# Fitting a helical minibinder to chorismate lyase

The target, from Rhodanobacter chorismate lyase: MFTPWWRQRRACCPQASGTAPCRRWLRIAPASLVAALPALDSVLYMPLAARGPELSALPRGLLAETPQLAPLLRVRWLMAVSVIAVDGPHEWIDGLDRTGQPCVRLHLLPDTDYLGWDRLLAGGEPAAAMPRTPHLQAVDAYPLRFHRRRLAGLDVLRGELAAGLSPLGRQLAGRIAYVHTGQRDRQFR

The starting design, a 66-residue minibinder: MRRRRRRRSREEEEEEELRRIIRRWAELYSKELGGLSDAKFELLMEYLLKHFKGEEYMSFEELLAQ

Backbone model:
């Protein structure tokens, strides 16, 4: 009776398992995204590329404290996805760079502040669907809380590992990390 | 010889912390550029600091051409 989902991944995209995913595309500036992140409380953060923005496209007045967060500064668009899978509903947001390539994923956890999540999405401007569907494998997966502070006149984004996740939140985060990163635990600094 | 450091103002402490963060970013870009000499790395540090603060001079490409 039981068949692990990951054994059937070739027949489905990673998030499709029985109903078509609901997708929404939104335009967003990096500053708006960064301003909304702290309200999420605990969320699963997955950098999909190991790169920050190009020097010519680096946002002014906005900085990430660690390189693992640098991909967030590439984001210009969001693709919000909702799907009902065998184990229940899943929601995530892909941050896309100016060419439409995914650079980050934020995955909803039971511990995520759902009001903060909906407000992040409401802050984006509706946009037309992007033309490409890239293949995704995350570099890492971190359950994080985000913080912003002012430092020397700059907005600095910081992330810390989320402590005190519910048992369900820990189980879900671990399962998603296994599926998308090949089971690499990386220490967040 | 190393002098004993006086107590820093809050502004000085924040600037030092900012430089540590900027150094992490400079290391990221230096790796992407195939490694920079110490002199070019310091130019990158100065460029990044000024860029984040909104102080424009020349592009980093122009700095490297010096």

The site was largely hydrophobic, combining the target's Pro53 to Leu73 stretch with a patch around Leu151, Ala152 and Leu154. The binder's first helix lay across both, while its second ran past the target's Leu55, Leu58 and Arg60.

All structures and binding effects here were predicted by a model, not measured in experiments. Each trial made substitutions in the parent, the best binder up to that point.

## Trial 1: Leu48Val and Phe52Pro

In the binder's second helix, Leu48 grazed the target's Leu55 and Leu58. Phe52 rested against the target's Leu58, Leu62, Leu63 and Leu154 and shared a backbone hydrogen bond with Gly61.

With valine and proline installed, predicted binding was far weaker, and no reliable bound structure emerged. Proline lacks a backbone NH and strains helices, so it may have disturbed this whole segment.

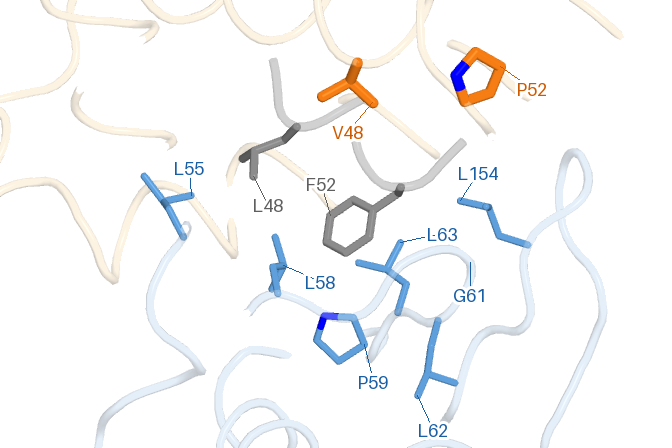
Phe52Pro and Leu48Val, overlaid on the parent's pose near the target's Leu58, Gly61 and Leu63, with old side chains gray, new ones orange and target residues blue. Dashes in these pictures mark polar contacts in a single prediction; a bond that most other predictions lack is treated as absent in the text.

## Trial 2: Ile21Lys, Glu32Gln and Gly54Tyr

The binder's Ile21, in the first helix, sat against the target's Leu63 and Glu65. Glu32 only brushed the target's Arg51 and Gly52, as the loop residue Gly54 did Arg60.

The variant was predicted to bind much worse and could not be placed with confidence. Putting lysine's charge against a leucine was a plausible cost, though losing a flexible loop glycine may also have mattered.

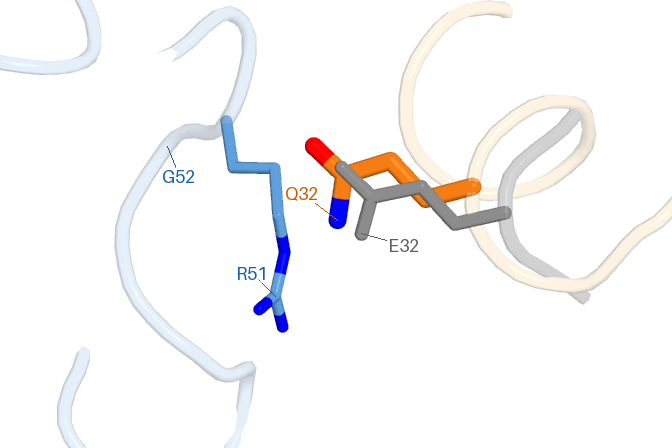
Glu32Gln, overlaid on the parent's pose beside the target's Arg51 and Gly52.

## Trial 3: Leu18Gly, Tyr29Asn and Glu56Ile

The binder's Leu18 touched the target's Ala152 and Leu154. Tyr29 lay against the target's Pro53 and Leu55, hydrogen bonding to the Pro53 backbone, and Glu56 formed a salt bridge with the target's Arg60.

Predicted binding became far weaker, leaving the pose uncertain. Giving up hydrophobic bulk and a charge pair together probably removed too much support.

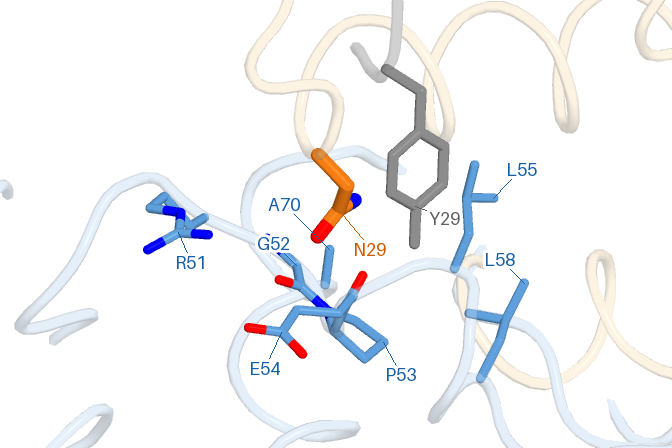
Tyr29Asn, overlaid on the parent's pose near the target's Pro53 and Leu55.

## Trial 4: Glu14Ile, Leu18Lys and Leu28Arg

Along the binder's first helix, Glu14 touched the target's Leu151 and hydrogen bonded to the Ala152 backbone. Leu18 covered the target's Ala152 and Leu154, while Leu28 skimmed Ala50, Gly52 and Ala70.

This combination was predicted to bind worse. Ile14 and Lys18 both lay on the target's Leu151 patch, and Arg28 hydrogen bonded to its Ala50 backbone. However, the hydrogen bonds from binder positions 14 and 52 disappeared. Those losses, plus a charge on a greasy surface, may have outweighed the gains.

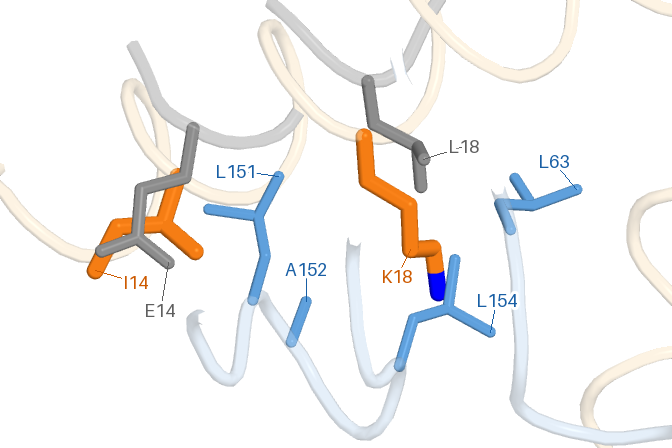
Leu18Lys and Glu14Ile beside the target's Leu151, Ala152 and Leu154.

## Trial 5: Tyr29Trp and Gly54Glu

The binder's Tyr29 met the target's Pro53 and Leu55, and Gly54 made slight contact with the target's Arg60.

Predicted binding was much weaker. Yet Trp29 kept tyrosine's contacts and reached the target's Leu58, while Glu54 settled against Arg60. The contacts did not explain the result.

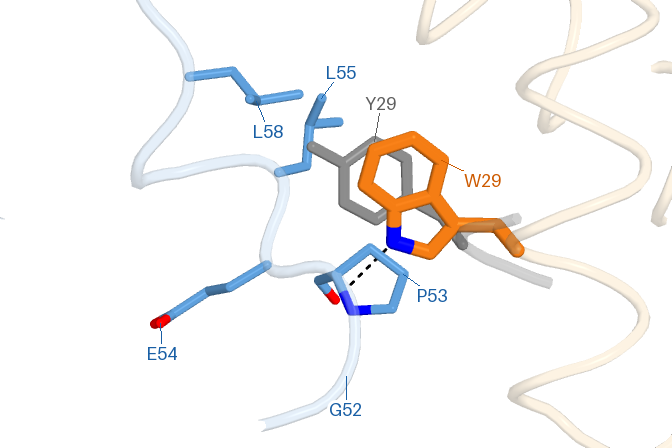
Tyr29Trp near the target's Pro53, Leu55 and Leu58.

## Trial 6: Arg24Tyr, His51Glu and Glu56Trp

The binder's Arg24 hydrogen bonded to the target's Glu65 backbone and touched Pro67. His51 hydrogen bonded to the target's Leu58 backbone and leaned on Leu58 and Arg60, the salt-bridge partner of the binder's Glu56.

The design was predicted to bind far worse, with no dependable pose. Polar links may have broken on both sides of the site, but no single cause could be separated out.

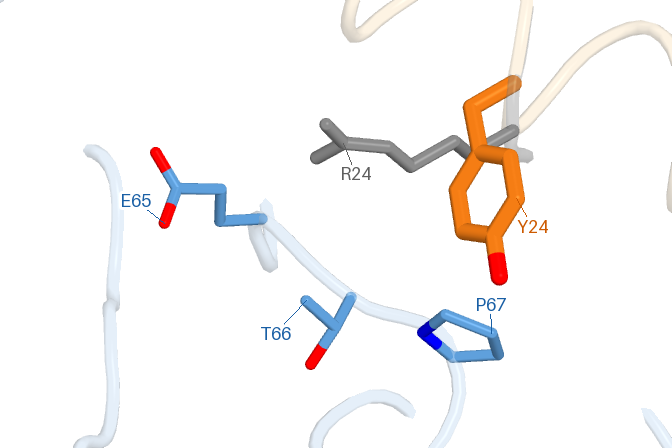
Arg24Tyr with the target's Glu65, Thr66 and Pro67.

## Trial 7: Tyr29Phe and His51Tyr

These substitutions took away the hydroxyl of the binder's Tyr29, by the target's Pro53 and Leu55, and replaced His51, by the target's Leu58 and Arg60, with a larger ring.

Predicted binding was stronger, and this variant became the parent. Phe29 stayed against the target's Pro53 and Leu55 without the hydrogen bond. Tyr51 touched the target's Leu55, Leu58 and Arg60 and hydrogen bonded to the backbones of both leucines. A ring with a polar tip likely suited this mix of hydrophobic side chains and exposed backbone, though neither substitution was tested alone.

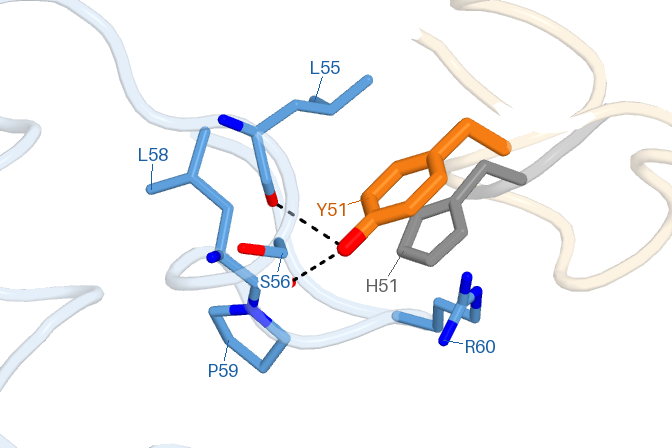
His51Tyr among the target's Leu55, Leu58 and Arg60.

## Trial 8: Phe29Val and Tyr51Leu

Both binder rings bordered the target's Leu55, with Phe29 also on Pro53 and Tyr51 bonded to the nearby target backbone.

The aliphatic replacements were predicted to bind much worse. Val29 scarcely reached the target's Pro53, Leu51 retained only Leu55, and the binder's Glu56 lost its salt bridge. Hydrophobicity apparently could not substitute for reach and hydrogen bonding.

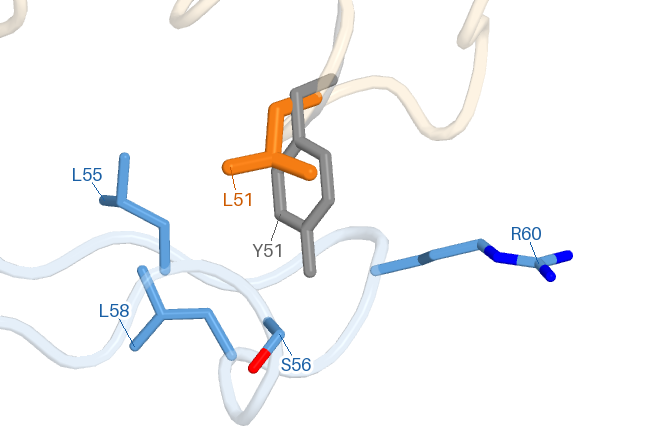
Tyr51Leu beside the target's Leu55, Leu58 and Arg60.

## Trial 9: Phe29Lys, Leu48Val and Phe52Thr

In the parent, Phe29 touched the target's Pro53 and Leu55, Leu48 touched Leu55, and Phe52 lay on Leu58 and Leu63.

Far weaker predicted binding followed. Val48 kept its contact, but Lys29 only grazed the target's Pro53. Thr52 preserved the backbone bond to the target's Gly61 while trading Leu58 and Leu63 for Leu154. Removing both rings probably left the target's leucines poorly covered.

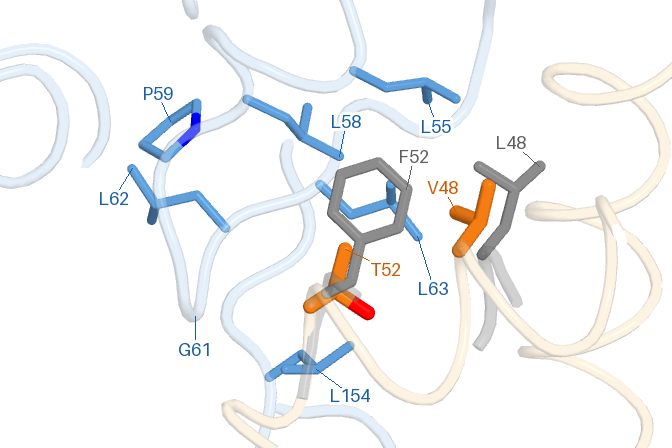
Phe52Thr and Leu48Val near the target's Leu55, Leu58, Leu63 and Leu154.

## Trial 10: Phe29Asn and Gly54Tyr

The binder's Phe29 covered the target's Pro53 and Leu55, whereas Gly54 sat at the fringe, near Arg60.

The pair was predicted to bind far worse. Asn29 made no lasting target contact, and Tyr54 still only brushed the target's Arg60. A short polar side chain seemed a poor replacement for the ring, with nothing gained in the loop to compensate.

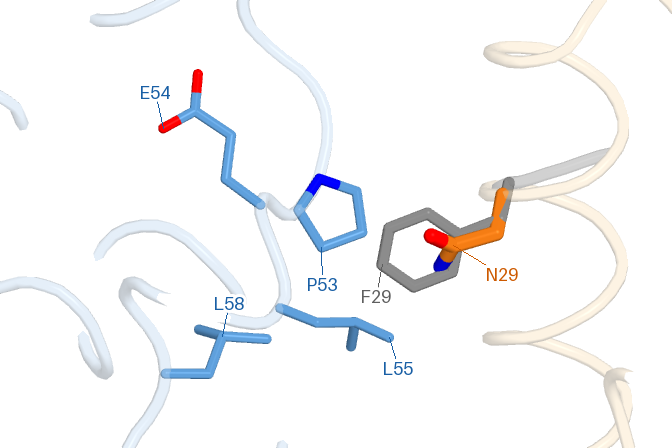
Phe29Asn near the target's Pro53 and Leu55.

## Trial 11: Arg24Gln and Phe29Arg

The binder's Arg24 engaged the target's Glu65 backbone and Pro67, and Phe29 its Pro53 and Leu55.

Predicted binding was a great deal weaker. Gln24 kept the hydrogen bond but left the target's Pro67, and Arg29 hardly touched Leu55. The binder's Tyr51 also lost its side-chain contact with that leucine, suggesting a looser fit throughout this corner.

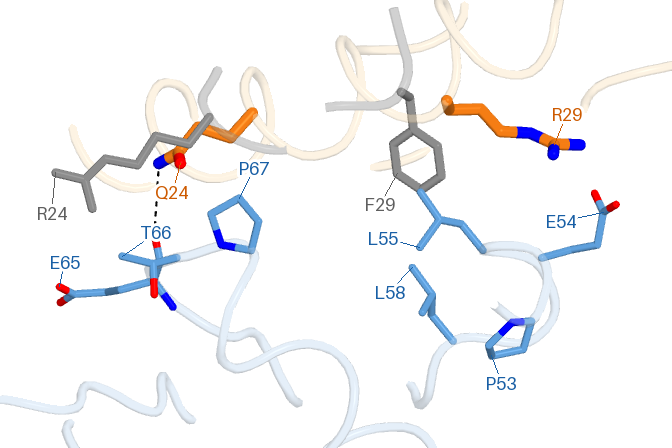
Arg24Gln and Phe29Arg with the target's Leu55, Glu65 and Pro67.

## Trial 12: Glu32Trp and Tyr51Met

The binder's Glu32 rested on the target's Pro53, while Tyr51 spanned Leu55, Leu58 and Arg60.

This variant was predicted to bind much worse. Trp32 added contact with the target's Gly52, but Met51 touched only Leu55. Like leucine, methionine could not reproduce tyrosine's hydrogen bonds, a likely contributor to the decline.

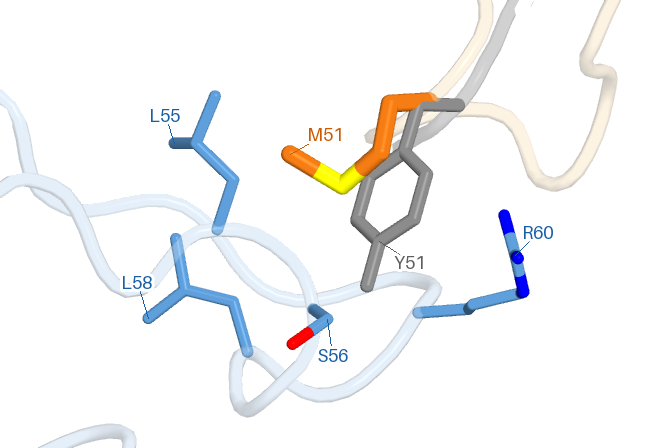
Tyr51Met beside the target's Leu55, Leu58 and Arg60.

## Trial 13: Glu14Met and Glu32Ile

These binder glutamates lay at opposite edges of the interface, Glu14 by the target's Leu151 and Ala152, and Glu32 by Pro53.

Predicted binding was essentially unchanged, and the parent was retained. Met14 lost the hydrogen bond to the target's Ala152 but stayed on Leu151, and Ile32 stayed on Pro53. Neither charge appeared essential, although opposing effects could have cancelled.

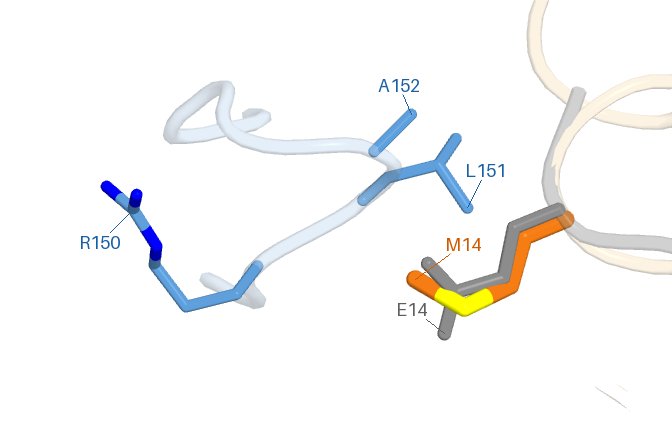
Glu14Met near the target's Leu151 and Ala152.

## Trial 14: Glu14Asp and Phe52Tyr

Aspartate shortened the binder's Glu14, which reached the target's Ala152 backbone. Tyrosine added a hydroxyl to Phe52, which faced the target's Leu58 and Leu63.

The result was predicted to bind far worse. Asp14 lost the hydrogen bond, and Tyr52 exchanged the target's Leu58 for Leu154. Since trial 13 had tolerated losing that bond, a hydroxyl among leucines was the likelier problem, though aspartate's poor fit to helices may have contributed.

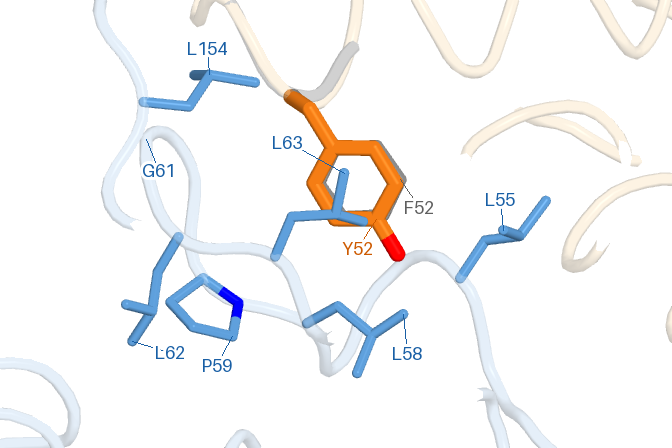
Phe52Tyr among the target's Leu58, Leu63 and Leu154.

## Trial 15: Leu18Tyr and Phe52Tyr

The binder's Leu18 lay on the target's Ala152 and Leu154, and Phe52 on Leu58 and Leu63.

With both changed to tyrosine, predicted binding was much weaker and no trustworthy pose was found. Larger, more polar side chains may have crowded this hydrophobic part of the interface.

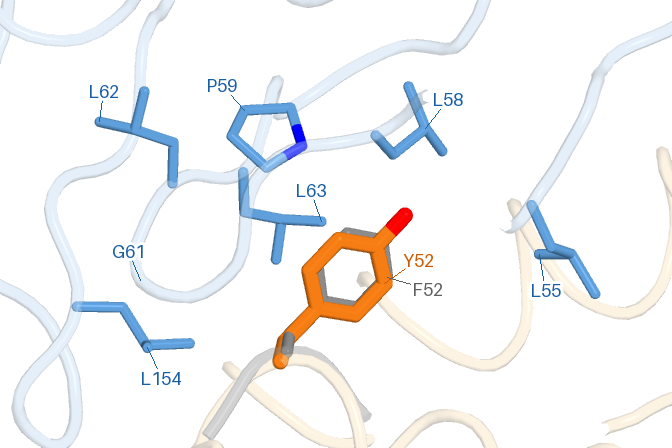
Phe52Tyr with the target's Leu58, Gly61, Leu63 and Leu154.

## Trial 16: Trp25Tyr, Glu32Val and Phe52Ile

The binder's Trp25 nestled among the target's Leu58, Leu63, Ala64, Pro67, Ala70 and Leu73, hydrogen bonding to the Ala64 backbone. Glu32 touched the target's Pro53, and Phe52 its Leu58 and Leu63.

The variant was predicted to bind worse. Tyr25 preserved the hydrogen bond but no longer reached the target's Leu58 or Leu73. Ile52 also left Leu58, while Val32 stayed on Pro53. The smaller side chains probably underfilled the center of the site.

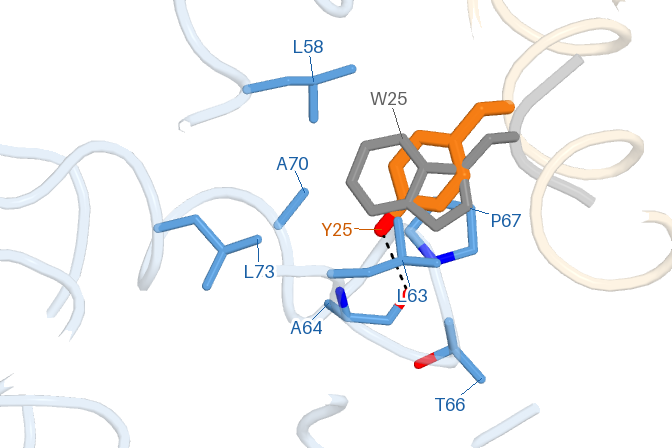
Trp25Tyr among the target's Leu58, Leu63, Ala64, Ala70 and Leu73.

## Trial 17: Phe29Tyr and Tyr47Arg

The binder's Phe29 and Tyr47 both bordered the target's Leu55, with Phe29 also on Pro53.

Predicted binding was far weaker. Arg47 made no stable target contact, and Tyr29 lay on the target's Glu54 and Leu55. The binder's Leu48 lost contact with Leu55, and Tyr51 its hydrogen bond there. Because Tyr29 had been workable in the starting design, losing the ring at 47 seemed the stronger suspect.

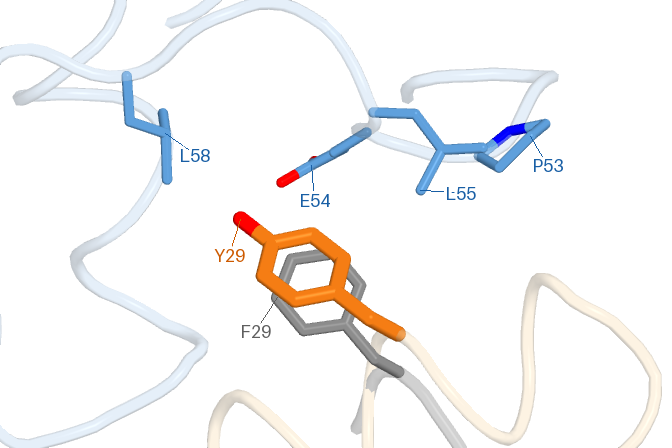
Phe29Tyr beside the target's Pro53, Glu54 and Leu55.

## Trial 18: Leu28Phe, Lys53Arg and Leu63Phe

The binder's Leu28 touched the target's Pro67, and Lys53 skimmed Ala152 and Leu154. The binder's own Leu63, in its third helix, had no regular target contact.

This design was predicted to bind better, and all three substitutions were kept. Phe28 lay against the target's Pro67, and the binder's Trp25 gained contact with Thr66. Arg53 remained peripheral and Phe63 stayed off the interface. Aromatic rings often stack well on proline, which offers one explanation, but the credit could not be assigned.

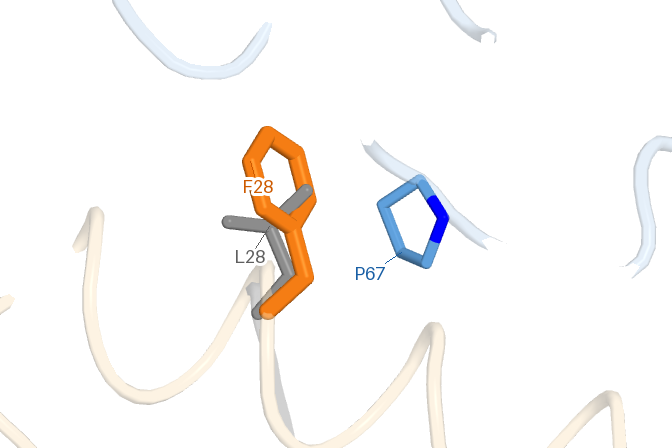
Leu28Phe against the target's Pro67.

## The resulting design

The best design overall: MRRRRRRRSREEEEEEELRRIIRRWAEFFSKELGGLSDAKFELLMEYLLKYFRGEEYMSFEEFLAQ

It carried Leu28Phe, Tyr29Phe, His51Tyr, Lys53Arg and Leu63Phe. Its predicted binding was far stronger than the starting design's, with a confidently modelled interface.

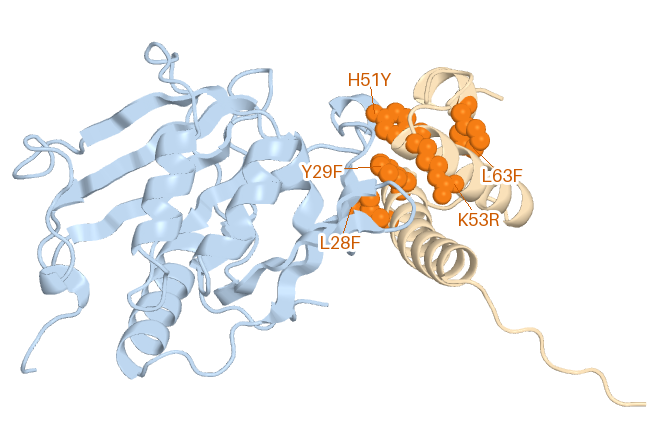
The final complex, with the target pale blue, the binder pale orange and side chains that differ from the start as orange spheres.

## What this target wants from a binder

The predictions favored large aromatic side chains over the target's leucines. In the binder, that meant Trp25 filling the center and bonding to the target's Ala64, Phe52 covering Leu58 and Leu63, and Phe29 and Tyr47 flanking Leu55. Position 51 did best as tyrosine, combining a ring with hydrogen bonds to the target's backbone, and Phe28 suited the target's Pro67.

Around this core, the favored designs kept hydrophobic Leu18 and Ile21, Arg24 bonded to the target's Glu65 backbone, and Glu17 and Glu56 paired with the target's Arg149 and Arg60. Binder positions 14 and 32 looked more permissive.

The predictions argued against small or charged residues at binder positions 18 and 29, aliphatic ones at 51, and replacing Phe52, even with tyrosine. Variants that replaced Gly54 also fared poorly, and extra contacts alone did not ensure stronger predicted binding. Since every trial combined substitutions, these preferences remain inferences from the overall pattern.